Target, a transcriptional regulatory protein (possibly one domain of it): MIKVLIVDDDFMVAKVHAGFIQRTAGFTVVGAAHTGAQAVADTERLQPDLVLLDIHLPDINGLDLMHRLRAVAPELDVLVISAAREVETVRKALRGGIVHYLIKPFSQTDLQERLEHYRNAYQGLEQAKDGADQSDVNRVFGLDRTERPLPKGCSVETLKLVETALHATSSDLSAAELAEQLGTSRVSARRYLEYLHDEGTLDVRLKYGVGRPERRYVLKGR

Starting design, a 91-residue minibinder: MSIKEELKETQEVLKKLLKLYLEKMGDEHFGDFIDFLNLLDEDDFEENFEFFSDFADYMEEKLKKVDDPELKKLFKEFEKKFSAWAKKLAQ

Predicted starting complex, target first:
Amino acid sequence: MIKVLIVDDDFMVAKVHAGFIQRTAGFTVVGAAHTGAQAVADTERLQPDLVLLDIHLPDINGLDLMHRLRAVAPELDVLVISAAREVETVRKALRGGIVHYLIKPFSQTDLQERLEHYRNAYQGLEQAKDGADQSDVNRVFGLDRTERPLPKGCSVETLKLVETALHATSSDLSAAELAEQLGTSRVSARRYLEYLHDEGTLDVRLKYGVGRPERRYVLKGR
Amino acid sequence: MSIKEELKETQEVLKKLLKLYLEKMGDEHFGDFIDFLNLLDEDDFEENFEFFSDFADYMEEKLKKVDDPELKKLFKEFEKKFSAWAKKLAQ
Repeated sequence: MIKVLIVDDDFMVAKVHAGFIQRTAGFTVVGAAHTGAQAVADTERLQPDLVLLDIHLPDINGLDLMHRLRAVAPELDVLVISAAREVETVRKALRGGIVHYLIKPFSQTDLQERLEHYRNAYQGLEQAKDGADQSDVNRVFGLDRTERPLPKGCSVETLKLVETALHATSSDLSAAELAEQLGTSRVSARRYLEYLHDEGTLDVRLKYGVGRPERRYVLKGR
Repeated sequence: MSIKEELKETQEVLKKLLKLYLEKMGDEHFGDFIDFLNLLDEDDFEENFEFFSDFADYMEEKLKKVDDPELKKLFKEFEKKFSAWAKKLAQ
């Protein structure tokens, strides 16, 4: 059982994320802290294996908190939750230590996939008896040859399916249409489409009809 | 109406409230709240009660800062359904 401490100043968000983690095999929630000071105290008392850390807290910068947590629990792993606009700042501030991160907004499935990835790496490191080989170390620290930080809630496999769907159509797609084609939620589909738009792969068009305008996504250059 | 039927009606009103708030205010956490509500077991009365109670407190604070009659009306409907269901649990 991997022991998780949740650190988030929004008590309802913390409660819901705890519910998702408790429903993920191999994990248990040992507490929730709503301030940095509480997080340090709870880390010492509860000895979690993993902290789910929201970077925005009322009393301390979340990166400064991470240093304090590591000081009191050197073996602690951290999964950082951040907005997409903060990803590069988090990566730079955490040099010398690789952490997993999850970008808001995310679904239960996105959180579950990230936790499963962590559990697999955790179990792999536990099984490396004579020292981890380079593949195991890279996997634990997220340094393997395929590791590229995806936006929150994205998987490489689903992103490939989204790209395939976009290339297969001669026209545009809405998030609802993509969700129906892939069997995913509209929220998840929109997340991939907005990611591709933000990186410059897609253009967004507005379509007017009955009701409010609909966002349509199309491959750039068409 | 049975205790399970009242629970289901309470959940349905809550889903409407969560969706409406997400649409009007764009608070993406409400998508997570909808996902969590869909995971709750209809037979786990205690967990549903705790979620409704915590959410009611949470939403009351959120709505103090919002001047939207439709959201406030739906929240009152949720509170009414929750109270009716909670009364049946006490019997």

The site centred on a target helix carrying Met12, Val13, Lys15, Val16, Gly19, Phe20 and Arg23, with Asp10, Pro105 and Gln108 nearby. The binder met it with its second and third helices. Structures and outcomes alike were computed, so every verdict came from a prediction and none from an assay. Each design was compared with the best so far, called the reference, which was initially the starting design.

The first edit was Glu47 to Val, in the binder's third helix, where the glutamate formed a salt bridge with the target's Arg23. According to the prediction, this made the binder worse at holding the target. Val47 found no steady contact, and the lost charge pairing was the likely cost.

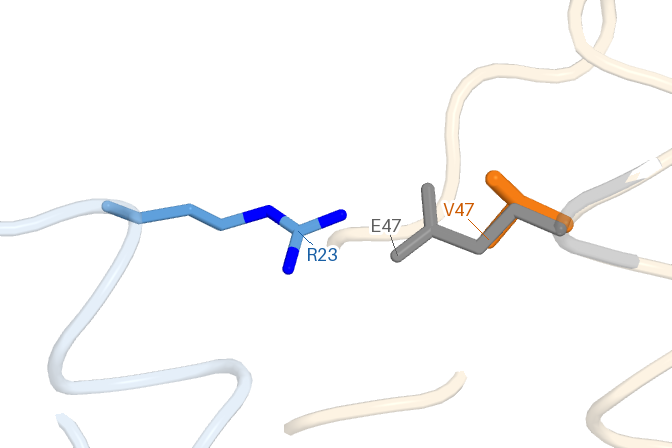
Glu47 to Val near the target's Arg23, with the old side chain gray, the new one orange and target residues blue. In every panel, a dashed line is a polar contact in that particular model; the text follows the consensus of the predictions, so the two can differ.

The next design combined Glu47 to Arg with Tyr58 to Lys. Also in the third helix, Tyr58 had hydrogen-bonded to the target's Asp10 and packed against Asp10, Phe11 and Met12. This binder was predicted to fall far short of the reference, and it could not be placed confidently. Arg47 may have repelled Arg23, and Lys58 lacked the ring's packing surface, but the two effects could not be separated.

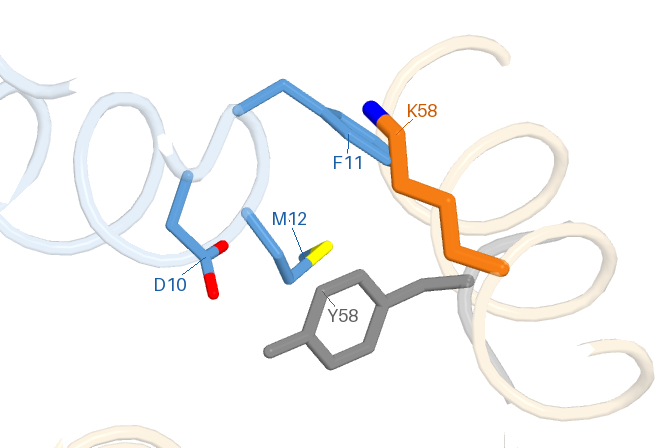
Tyr58 to Lys, laid onto the earlier pose, with the target's Asp10, Phe11 and Met12.

Phe36 to Trp changed a second-helix residue that lay against the target's Val16, Gly19 and Phe20. Binding was expected to be much weaker, and no reliable pose emerged. Glycine leaves a shallow hollow on a helix, and this one perhaps fitted a phenyl ring but not the larger indole.

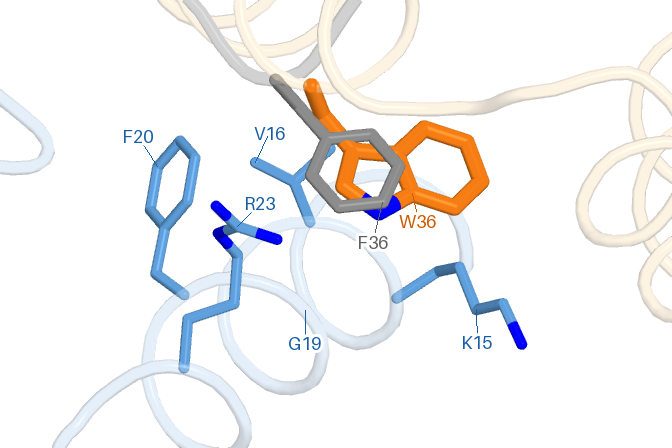
Phe36 to Trp among the target's Lys15, Val16, Gly19, Phe20 and Arg23.

One turn earlier, Phe33 to Met replaced a ring that touched the target's Met12, Val13 and Val16. In terms of predicted binding, this was a step backward. Met33 reached only Met12, although the binder's Phe51 gained contact with Lys15. A flexible chain probably covered this hydrophobic patch less well than a flat ring.

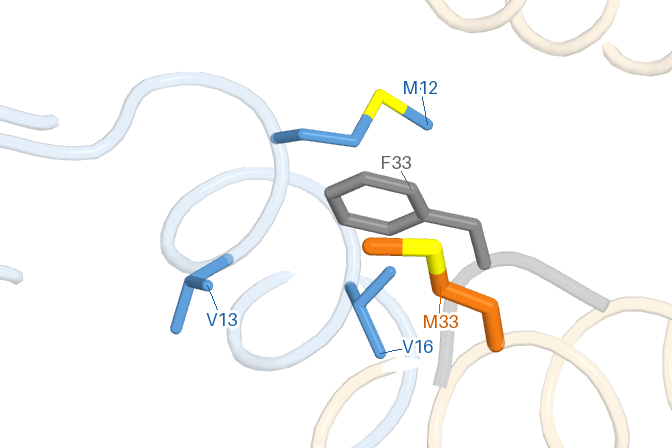
Phe33 to Met with the target's Met12, Val13 and Val16.

Phe33 to Leu put a branched side chain on the same patch. From what the model said, it likely diminished binding greatly. Leu33 kept Met12 and Val16 but lost Val13, again suggesting that hydrophobicity could not replace the ring's shape. The contacts did not explain why it fared worse than methionine.

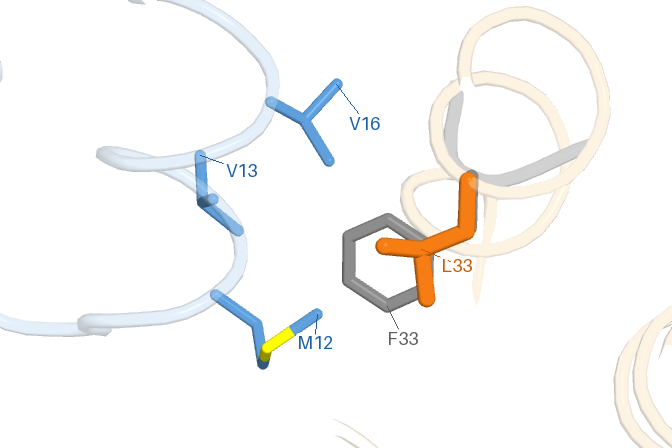
Leu in place of Phe33, beside the target's Met12, Val13 and Val16.

Leu39 to Gln came together with Glu47 to Phe. Leu39, in the second helix, had packed against the target's Phe20, Arg23 and Gln108, while Glu47 paired with Arg23. The prediction was a poorer hold on the target. Gln39 hydrogen-bonded to Arg23 and Gln108, Phe47 made no lasting contact, and several other contacts shifted. Losing the salt bridge could account for the decline, as with Val47, though this design did not isolate it.

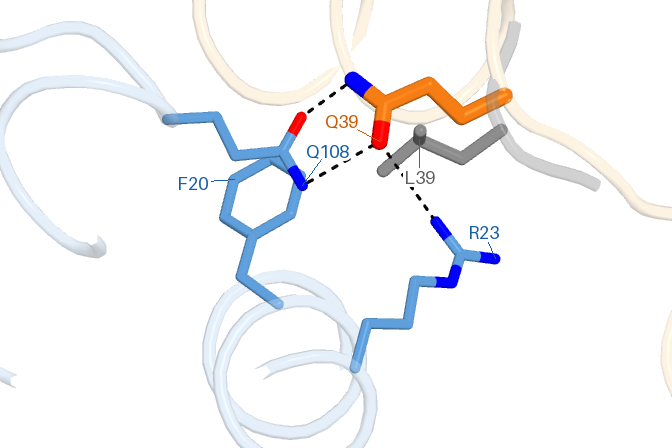
Leu39 to Gln with the target's Phe20, Arg23 and Gln108.

Leu39 to Ile moved the branch point of the side chain at that same spot. In the model, this binder performed like the reference. Ile39 kept leucine's partners, and the binder's Asp32 lost contact with Phe20. The position apparently did not demand leucine's exact shape.

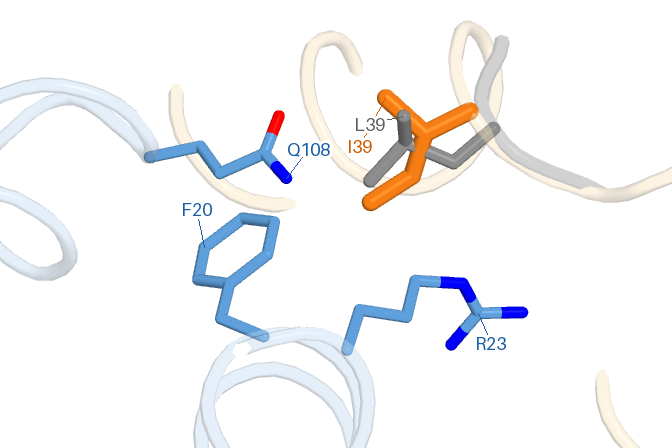
Leu39 to Ile beside the target's Phe20, Arg23 and Gln108.

Glu50 to Gln removed a charge from a third-helix residue that only grazed the target's Lys15. Binding was expected to be essentially no different. Gln50 grazed Lys15 too, so the charge had probably contributed little.

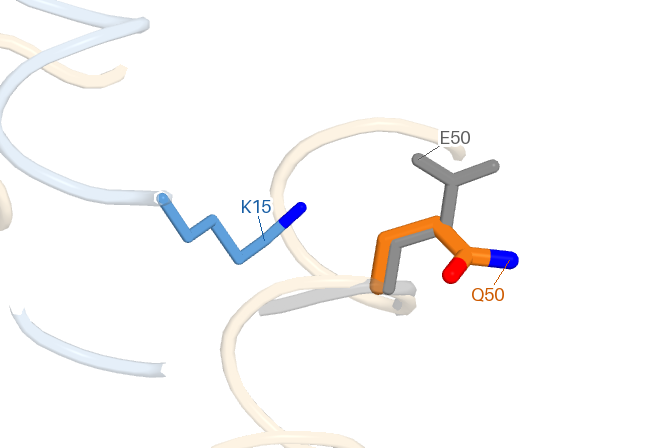
Glu50 to Gln near the target's Lys15.

Phe36 to Val was paired with Asp54 to Ile. Phe36 had covered Val16, Gly19 and Phe20, while Asp54, in the third helix, packed against the target's Met12 and Lys15 and formed a salt bridge with the latter. For predicted binding, the pair was a large step backward, leaving no trustworthy pose. Valine may have underfilled the hollow, and isoleucine could not pair with lysine; either might have mattered.

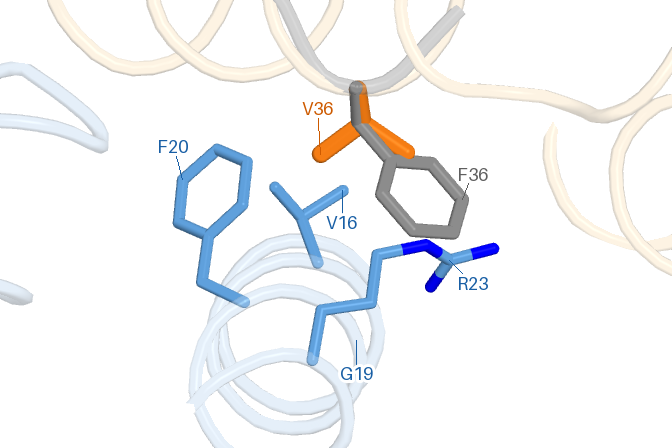
Phe36 to Val, laid onto the earlier pose, with the target's Val16, Gly19, Phe20 and Arg23.

Leu39 to Met set an unbranched chain where leucine met Phe20, Arg23 and Gln108. The model suggested little or no effect on binding. Met39 touched the same residues, further evidence that the position was accommodating.

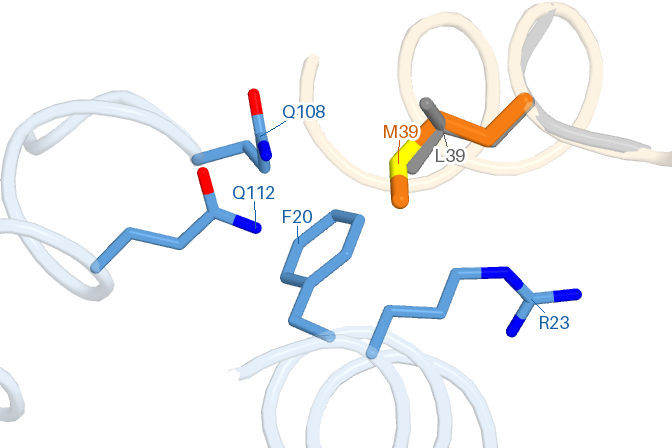
Leu39 to Met with the target's Phe20, Arg23, Gln108 and Gln112.

Glu28 to Trp and Leu39 to Phe altered opposite ends of the second helix's binding face. Glu28 had rested on the target's Pro105, and Leu39 on Phe20, Arg23 and Gln108. According to the prediction, this binder held the target less well. Trp28 spread across Lys104, Pro105 and Phe106, whereas Phe39 retained only Gln108. The lost contacts pointed tentatively to a poor fit for the ring at 39.

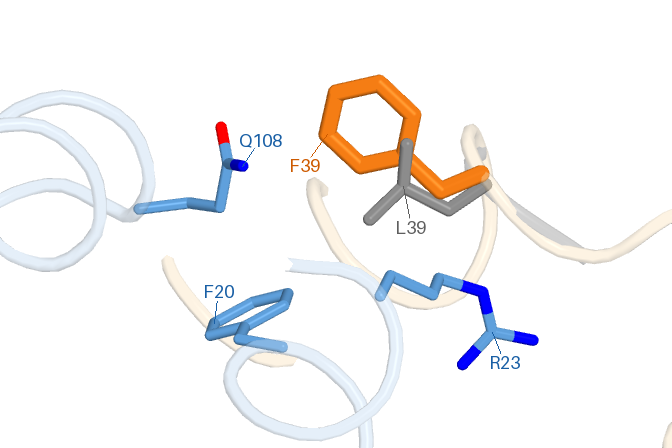
Leu39 to Phe with the target's Phe20, Arg23 and Gln108.

Phe33 to Asn put a small polar group where the ring had covered Met12, Val13 and Val16. This binder was predicted to underperform the reference badly, and its placement was uncertain. Asparagine offered neither the shape nor the nonpolar surface that the patch seemed to need.

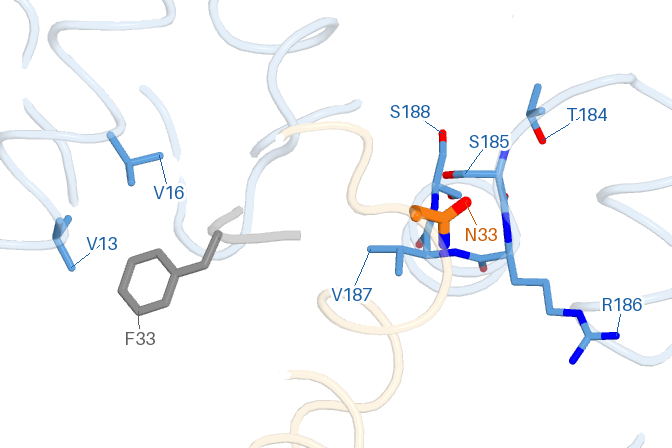
Phe33 to Asn, laid onto the earlier pose, with the target's Val13, Val16 and Thr184 through Ser188.

Asp32 to Tyr changed a second-helix residue that touched only the target's Phe20. Binding was expected to be tighter, and this design became the reference. Tyr32 packed against Val16, His17, Phe20 and Phe106 and hydrogen-bonded to His17, while the binder's Asp35 eased away from Phe20. The ring probably filled a largely hydrophobic recess that aspartate was too short and too charged to use.

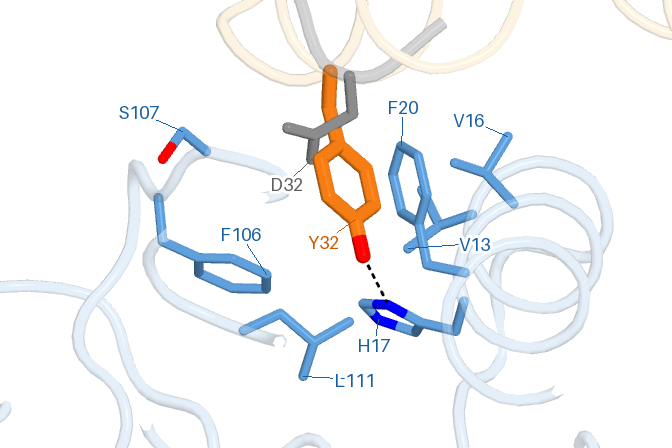
Asp32 to Tyr among the target's Val16, His17, Phe20 and Phe106.

Ser53 to Glu added a charge at a third-helix position with no steady target contact. In predicted binding, it was neither a gain nor a loss. Glu53 did not engage the target either, which likely explained the indifference.

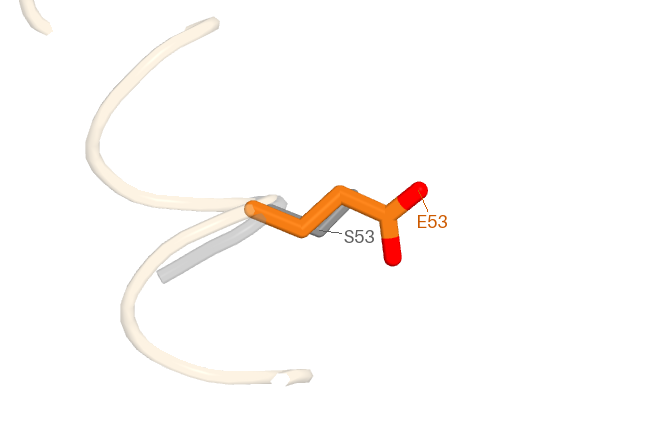
Ser53 to Glu, with no target residue close enough to be drawn.

Asp35 to Glu arrived with Ala90 to Glu. Asp35, in the second helix, had only brushed the target's Phe20, Ser107 and Gln108, and Ala90, in the fourth, had no regular partner. From what the model said, the pair likely enhanced binding, and both edits entered the reference. Glu35 packed against Ser107 and hydrogen-bonded to the backbone of Gln108, plausibly thanks to its extra reach. Glu90 met the target's Leu206 and Tyr208, hydrogen-bonding to the latter, and the binder's Phe51 gained contact with Lys15. Neither edit could be credited alone.

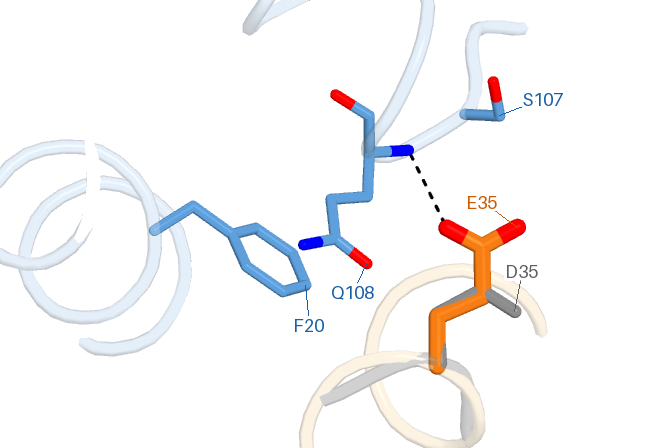
Asp35 to Glu, the old binder laid onto the new pose, with the target's Phe20, Ser107 and Gln108.

Phe36 to Val returned, now with Glu79 to Gln. Phe36 had lain over Val16, Gly19 and Phe20, and Glu79, in the fourth helix, had formed a salt bridge with the target's Arg212. The prediction was a far poorer hold, with no dependable pose. Valine at 36 had now appeared in two such designs, making the missing ring the likelier cause, though it was never tested alone.

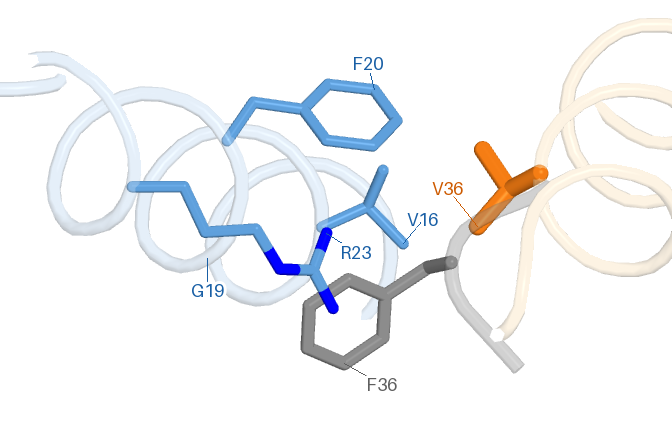
Phe36 to Val beside the target's Val16, Gly19, Phe20 and Arg23.

Glu28 to Trp was then made by itself, replacing the glutamate that rested on Pro105. This binder outperformed the reference in the prediction and took its place. Trp28 lay across the target's Lys104, Pro105 and Phe106; the binder's Tyr32 gained Ser107, and Leu39 lost Arg23. The broad indole probably covered the loop better than glutamate. This strengthened the case against Phe39 in the earlier pairing, although the reference had changed in between.

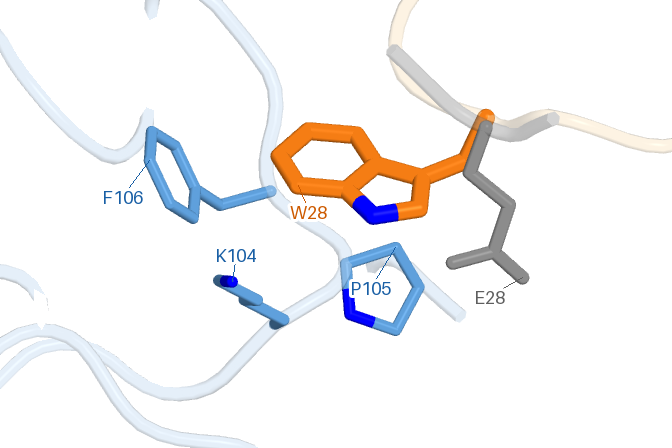
Glu28 to Trp with the target's Lys104, Pro105 and Phe106.

Leu39 to Gln was also made alone, with the leucine now packing only against Phe20. Binding was expected to be about the same, so leucine stayed. Gln39 hydrogen-bonded to the target's Gln108, perhaps offsetting the lost packing. That tolerance suggested Phe47 had been the costly partner earlier.

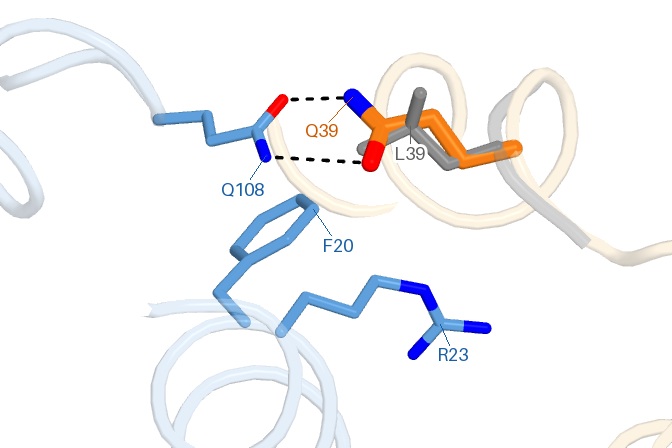
Gln in place of Leu39, beside the target's Phe20, Arg23 and Gln108.

The best design carried Glu28 to Trp, Asp32 to Tyr, Asp35 to Glu and Ala90 to Glu. It was predicted to bind far better than the start, with a confidently modelled interface.

Final design: MSIKEELKETQEVLKKLLKLYLEKMGDWHFGYFIEFLNLLDEDDFEENFEFFSDFADYMEEKLKKVDDPELKKLFKEFEKKFSAWAKKLEQ

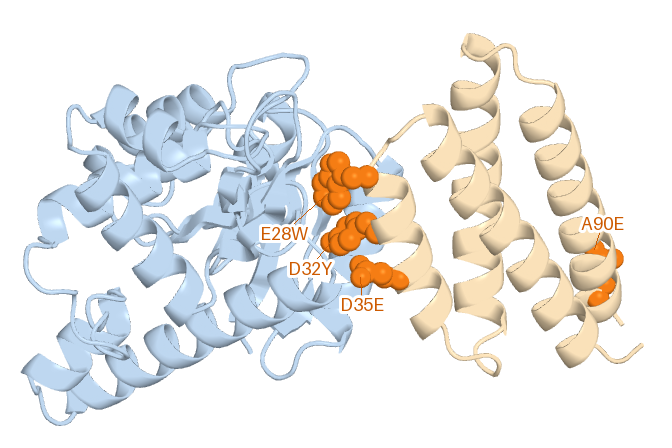
The final complex, with the target pale blue, the binder pale orange and side chains that differ from the start as orange spheres.

The predictions favored an aromatic face on the binder's second helix: Phe33 over the target's Met12, Val13 and Val16, Phe36 over Gly19 and its neighbours, Tyr32 reaching His17 and Phe106, and Trp28 across the Pro105 loop. Around it, they favored the binder's acidic Glu47 opposite Arg23. The binder's Asp54 at Lys15 and Tyr58 at Asp10 seemed worth keeping, though neither was changed alone. Glu35 and Glu90 were supported only as a pair, and Glu90 was not among the final interface contacts.

Binder position 39 accepted Leu, Ile, Met or Gln, and the edits at 50 and 53 made little difference. The predictions argued against giving up the ring at 33, enlarging or probably shrinking the one at 36, removing the acid at 47 and, less certainly, placing a ring at 39.